# Fitting a minibinder to holo-[acyl-carrier-protein] synthase

How does a small helical protein cover a hydrophobic patch that is flanked by arginines? It must bury nonpolar surface while leaving the nearby charges either paired or in water. This site on bacterial holo-[acyl-carrier-protein] synthase poses that problem for a 69-residue minibinder.

Target sequence: MIIGTGIDVVDIARFEEQIARTPGLVARLFTPLERDLHVRSLAARFAAKEAAAKALKAPPGMIWQHCWIENDPSGAPVLCTEGTVAEEARRQGIDRWHLTMTHDGGIAMAMVIAERTGEPAGAAPAGTRAAESSGDGAAS

Starting binder: MLTIEEFKKKLWRSDPEEALKLFKKFVKENPDLSKEELEDVFVEAVIYFLIHESDEALESIHEFMKKIQ

Every structure and change in binding described here is a computational prediction, not an experimental observation.

At the start, binder helix 3 lays V43, V46, I47, L50 and I51 across a surface that includes target F15, L25, L29, F46 and W64. Binder D40 and E44 pair with target R28, while helix 4 runs past target R14, Q18 and R21.

Each mutant is compared with the parent sequence, meaning the best design so far. Its mutations carry forward only if it scores above that parent.

## E44Y

This mutant scores below the parent sequence. Binder E44 forms a salt bridge with target R28, whereas the tyrosine only grazes R28 and W64. Binder I51 also loses its packing on target W64. The ring seems to bury too little surface to repay the lost interactions.

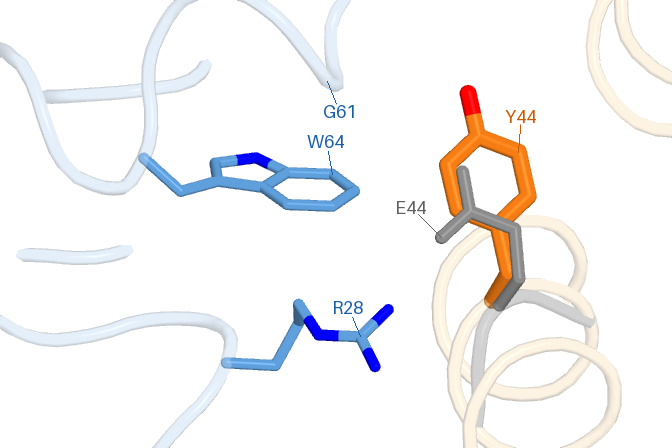
E44Y near target R28, G61 and W64, with the old side chain gray, the new one orange and target residues blue. Dashes in these pictures mark polar contacts in a single prediction; some don't hold up in repeat predictions, and the text doesn't count them.

## E53K

The charge reversal scores above the parent sequence. In the binder loop between helices 3 and 4, E53 makes only glancing contact with target V9 and R14. Lysine forms a salt bridge with target D8 and a hydrogen bond to the backbone of V9. Its positive, hydrogen-donating tip probably suits partners that a carboxylate cannot use. E53K is carried forward.

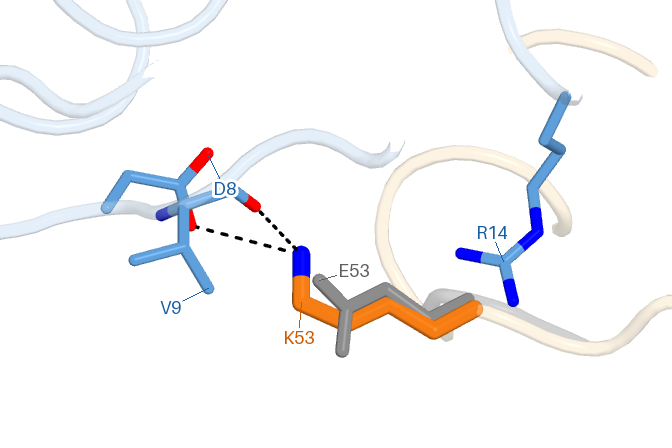
E53K with target D8, V9 and R14.

## L50F

Phenylalanine scores about level with the parent sequence, so leucine stays. The ring keeps leucine's packing on target R14, F15, Q18 and F46 and adds V10. However, binder K53 loses its bonds to target D8 and V9, and binder L58 leaves target R14. The extra packing may be offset by these disturbances.

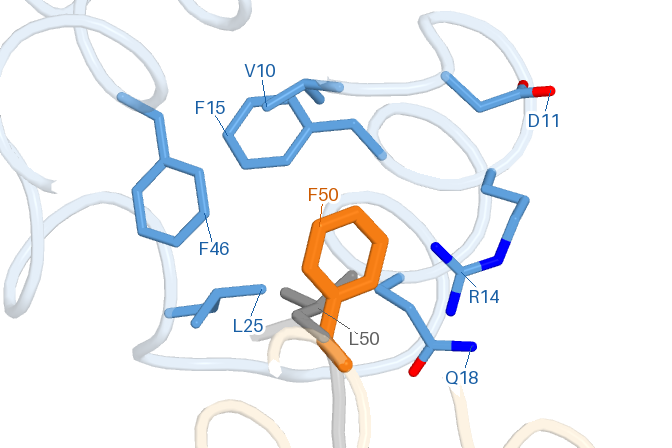
L50F among target V10, D11, R14, F15, Q18, L25 and F46.

## E44K + H62D

Together these score far below the parent sequence. Binder K44 puts a positive charge beside target R28, where there was a salt bridge. On helix 4, D62 pairs with target R21 but gives up histidine's packing there and its hydrogen bond to target Q18. Binder I47 and L50 also lose target W64 and R14, respectively. Repulsion is a plausible cause, though the two mutations' costs cannot be separated.

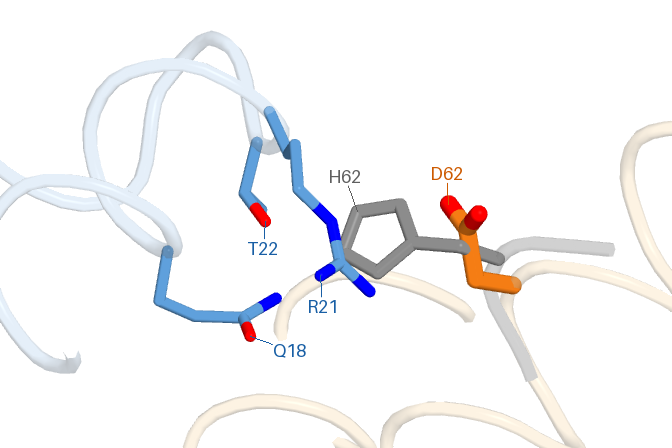
H62D beside target Q18, R21 and T22.

## V46G

Glycine here scores far below the parent sequence. Binder V46, in helix 3, rests against target Q18, T22 and L25, while glycine holds no lasting contact. Binder V43 and I47 also lose target L25, and target W64 exchanges binder I51 for W12. Removing the side chain probably leaves a gap, and glycine's flexibility may loosen the helix as well.

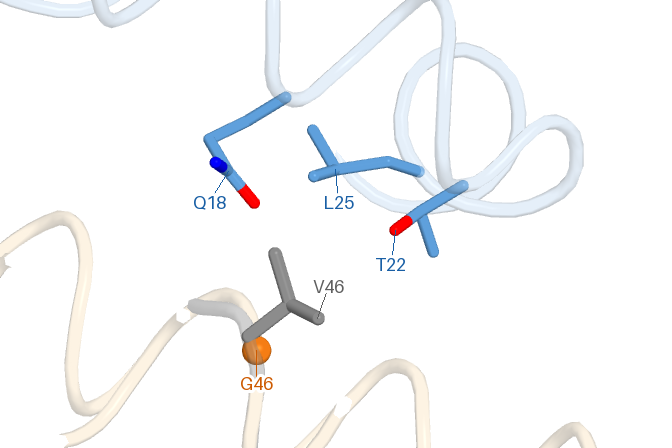
V46G facing target Q18, T22 and L25.

## L58I

The mutant scores far below the parent sequence. Leucine on binder helix 4 contacts target R14 and Q18, but isoleucine keeps only Q18. Although binder D55 gains packing on R14, binder L50 loses target F15 and F46. Moving the branch point toward the backbone may shift how the helices sit, which would explain why an isomer costs so much.

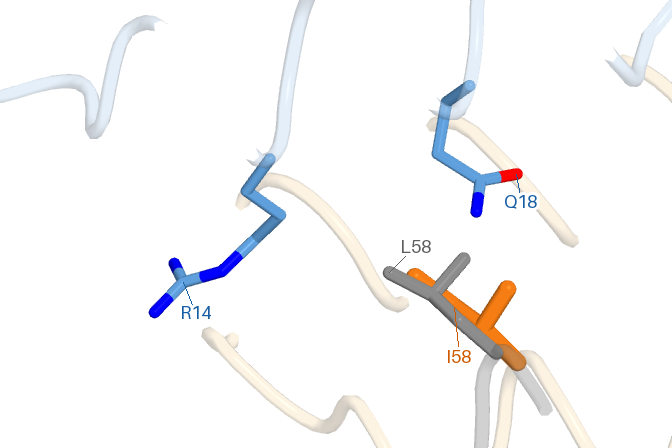
L58I next to target R14 and Q18.

## E39F + L50V

This pair scores far below the parent sequence. Binder F39 settles against target P23 and G24, which glutamate only skims. Further along helix 3, V50 keeps target Q18 but loses R14, F15 and F46. Among other rearrangements, binder K53 loses its salt bridge to target D8. Valine's shorter reach is the likelier problem, but neither mutation is tested alone.

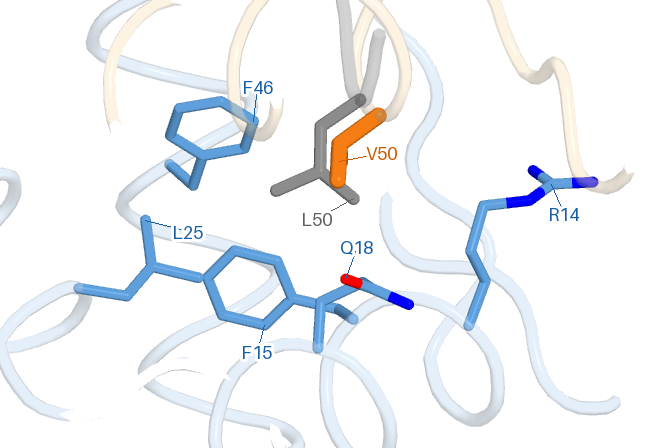
L50V with target R14, F15, Q18, L25 and F46.

## E44K + L58K

With both lysines, the design scores far below the parent sequence. No reliable binding pose emerges, so new contacts cannot explain the result. In the parent, binder E44 pairs with target R28 and binder L58 lies against target R14 and Q18. Each lysine could therefore face a repelling arginine.

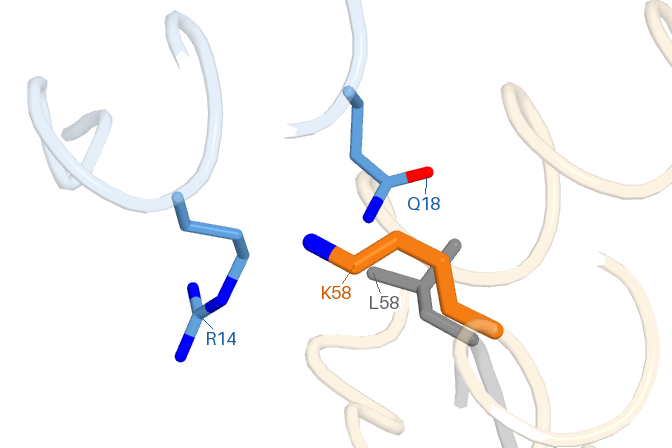
L58K near target R14 and Q18, with the mutant laid onto the parent's pose.

## K53H + L58W

These mutations score far below the parent sequence. Histidine in the binder loop lacks lysine's bonds to target D8 and V9, and merely brushes V9 and R14. Binder W58 keeps target Q18 but trades R14 for R21. Binder V46 and H62 lose their interactions with Q18, and binder L50 loses R14. Both the missing charge and the bulky indole may contribute.

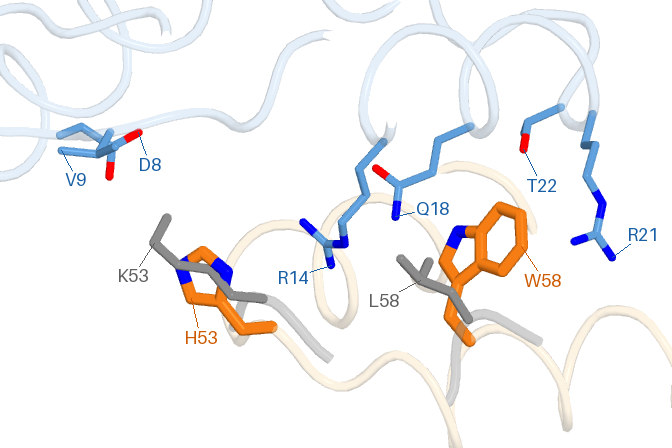
K53H + L58W with target D8, V9, R14, Q18, R21 and T22.

## D40S

Serine scores about the same as the parent sequence and is not kept. The salt bridge from binder D40, on helix 3, to target R28 dwindles to a faint contact. That bridge appears dispensable, perhaps because binder E44 still offers the arginine a partner.

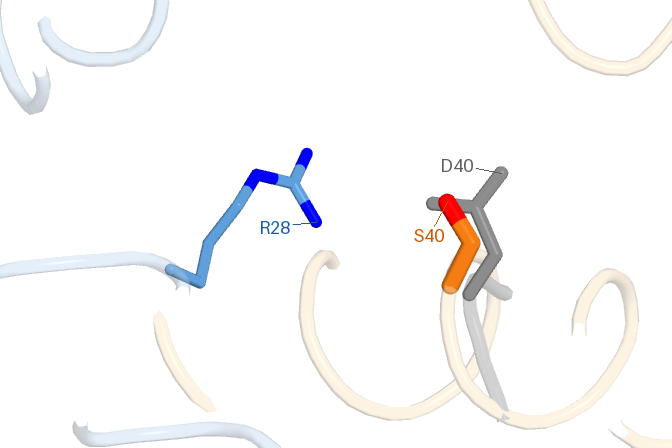
D40S beside target R28.

## D40Q

Glutamine also scores on a par with the parent sequence. It gives up the bridge to target R28 and makes no persistent contact in its place. Neutral residues of different lengths are thus tolerated, suggesting that a salt bridge visible in a structure can add little.

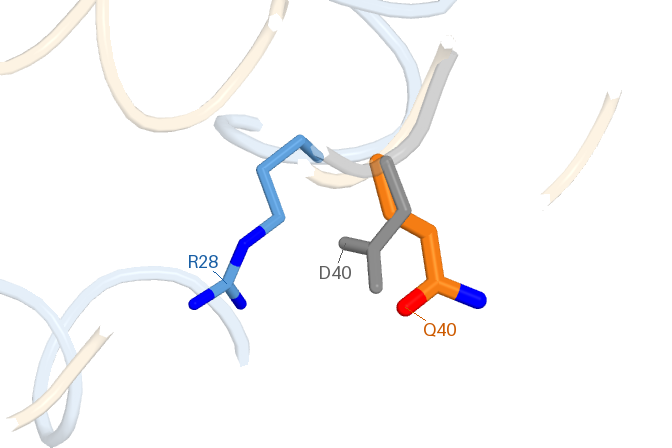
D40Q beside target R28.

## E44W + I47K

The combination scores far below the parent sequence. Binder W44 touches target G61 instead of pairing with R28. Binder K47 retains isoleucine's contacts with target L29 and W64 but loses L25 and R28. Placing a charge on this nonpolar surface probably carries a desolvation cost, although the lost salt bridge may matter too.

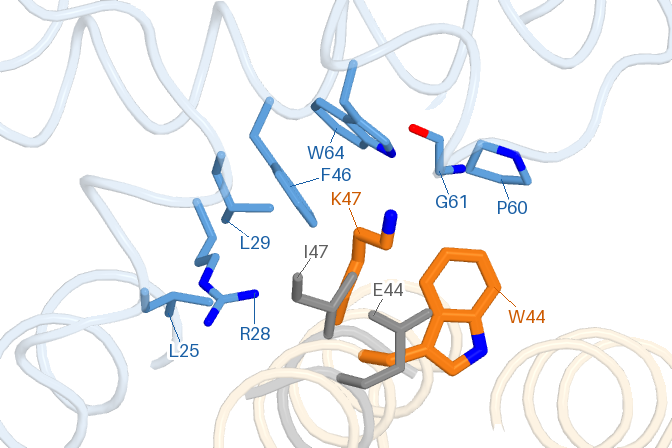
E44W + I47K among target L25, R28, L29, F46, P60, G61 and W64.

## V46I

Isoleucine scores level with the parent sequence, and valine remains. The larger side chain still meets target T22 and L25, though no longer Q18. Read alongside V46G, this suggests that the position needs nonpolar bulk and that valine supplies enough.

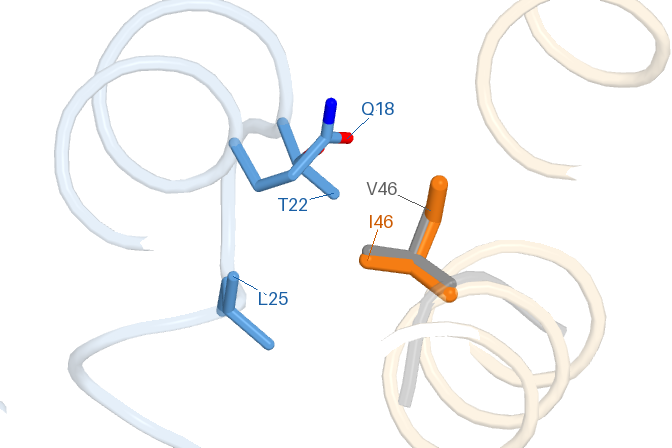
V46I facing target Q18, T22 and L25.

## E39W + L58D

This double mutant scores far below the parent sequence. Binder W39 hardly reaches target T22 and P23. Binder D58 abandons leucine's packing on target R14 and Q18 for a salt bridge with R21. Binder H62 gains a hydrogen bond to target T22, but binder F42, V46 and L50 all lose some packing. The new polar bonds apparently fail to compensate, though neither mutation can be blamed alone.

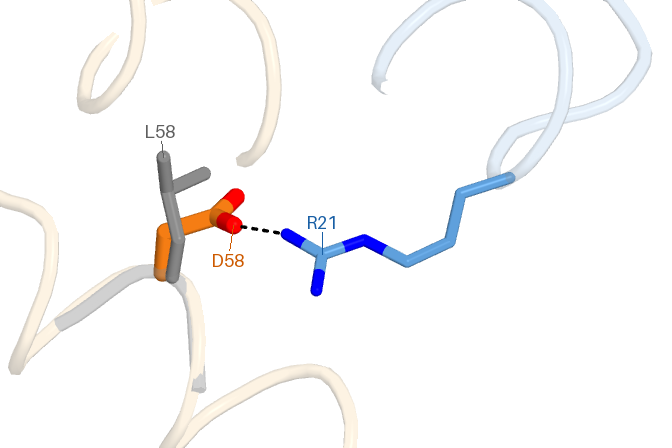
L58D near target R21, with the parent binder laid onto the new pose.

## E39L + F42L

The two leucines leave the score essentially unchanged and are not carried forward. Binder L39 makes firmer contact with target P23 than glutamate does, and L42 takes over phenylalanine's contact with target T22. This end of helix 3 seems tolerant of substitution.

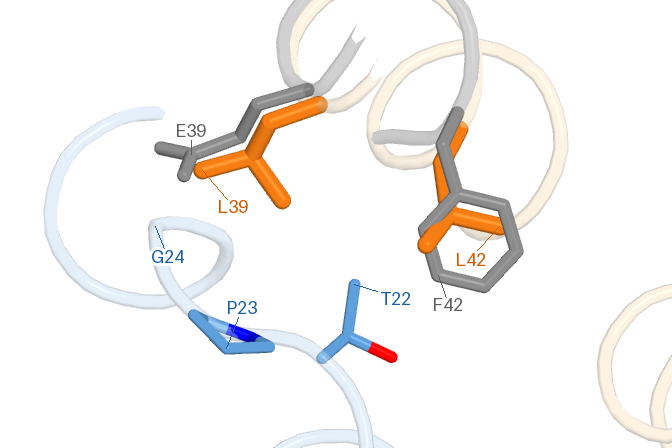
E39L + F42L with target T22, P23 and G24.

## D55E

The longer acid scores about even with the parent sequence, so aspartate stays. From binder helix 4, either residue forms a salt bridge with target R14, but glutamate also approaches the negative target E17. The extra methylene appears to offer no net advantage.

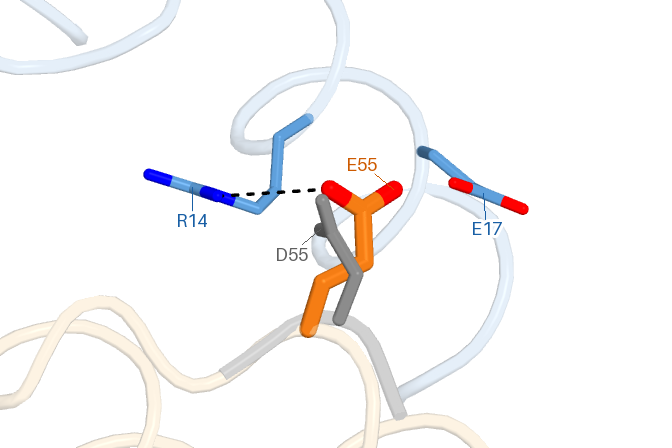
D55E near target R14 and E17.

## F42V + E63S

This mutant scores above the parent sequence, and both mutations are kept. Binder V42 only grazes target T22, against which phenylalanine packed. Position 63, on helix 4, has no stable target contact before or after. Elsewhere, binder E39 gains a hydrogen bond to the backbone of target G24, while binder I51 loses target P60. A smaller residue at 42 might let helix 3 settle differently, but the contacts do not clearly explain the gain or assign it to either mutation.

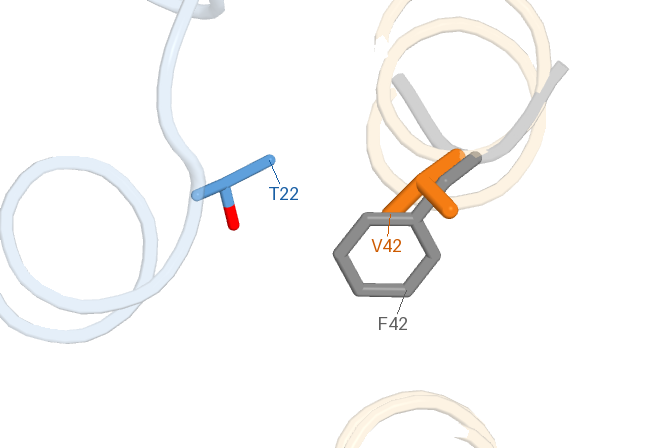
F42V beside target T22.

## The design with F42V + E53K + E63S

The best design overall carries these three mutations. It scores above the starting binder, and its interface is predicted with confidence.

Final binder: MLTIEEFKKKLWRSDPEEALKLFKKFVKENPDLSKEELEDVVVEAVIYFLIHKSDEALESIHSFMKKIQ

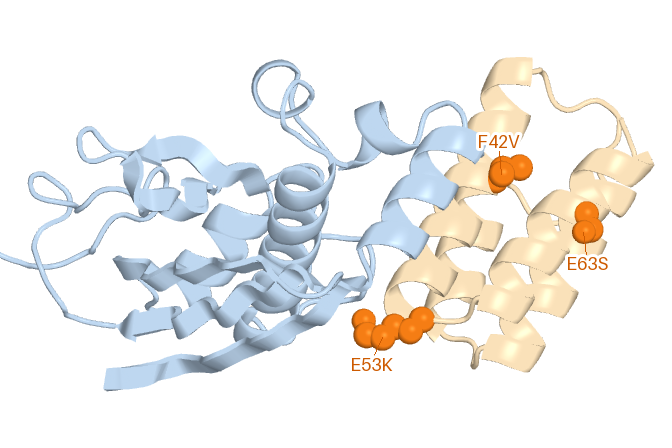
The whole final complex, with the target pale blue, the binder pale orange and the side chains that differ from the start as orange spheres.

## What this target wants from a binder

The predictions favor a nonpolar face on helix 3, with V43, V46, I47, L50 and I51 covering the patch around target F15, L25, L29, F46 and W64. Binder position 46 accepts valine or isoleucine, and position 50 leucine or phenylalanine. On helix 4, they favor leucine at 58, against target R14 and Q18. Every mutant that replaces it scores far lower, although only isoleucine is tested alone.

Around this core, the favored binder residues are glutamate at 44 for target R28 and lysine at 53 for target D8 and the V9 backbone. Either acid serves at 55, opposite target R14. Binder E59 and H62 engage target R21 and Q18, but their separate contributions are untested. Position 40 can do without its charge, and valine at 42 with serine at 63 is favored as a pair.

The predictions argue against glycine at binder position 46 and against giving up the acid at 44. With less certainty, since the evidence comes from double mutants, they also disfavor shortening L50, putting a charge at 47 or 58, and placing lysine opposite target R28.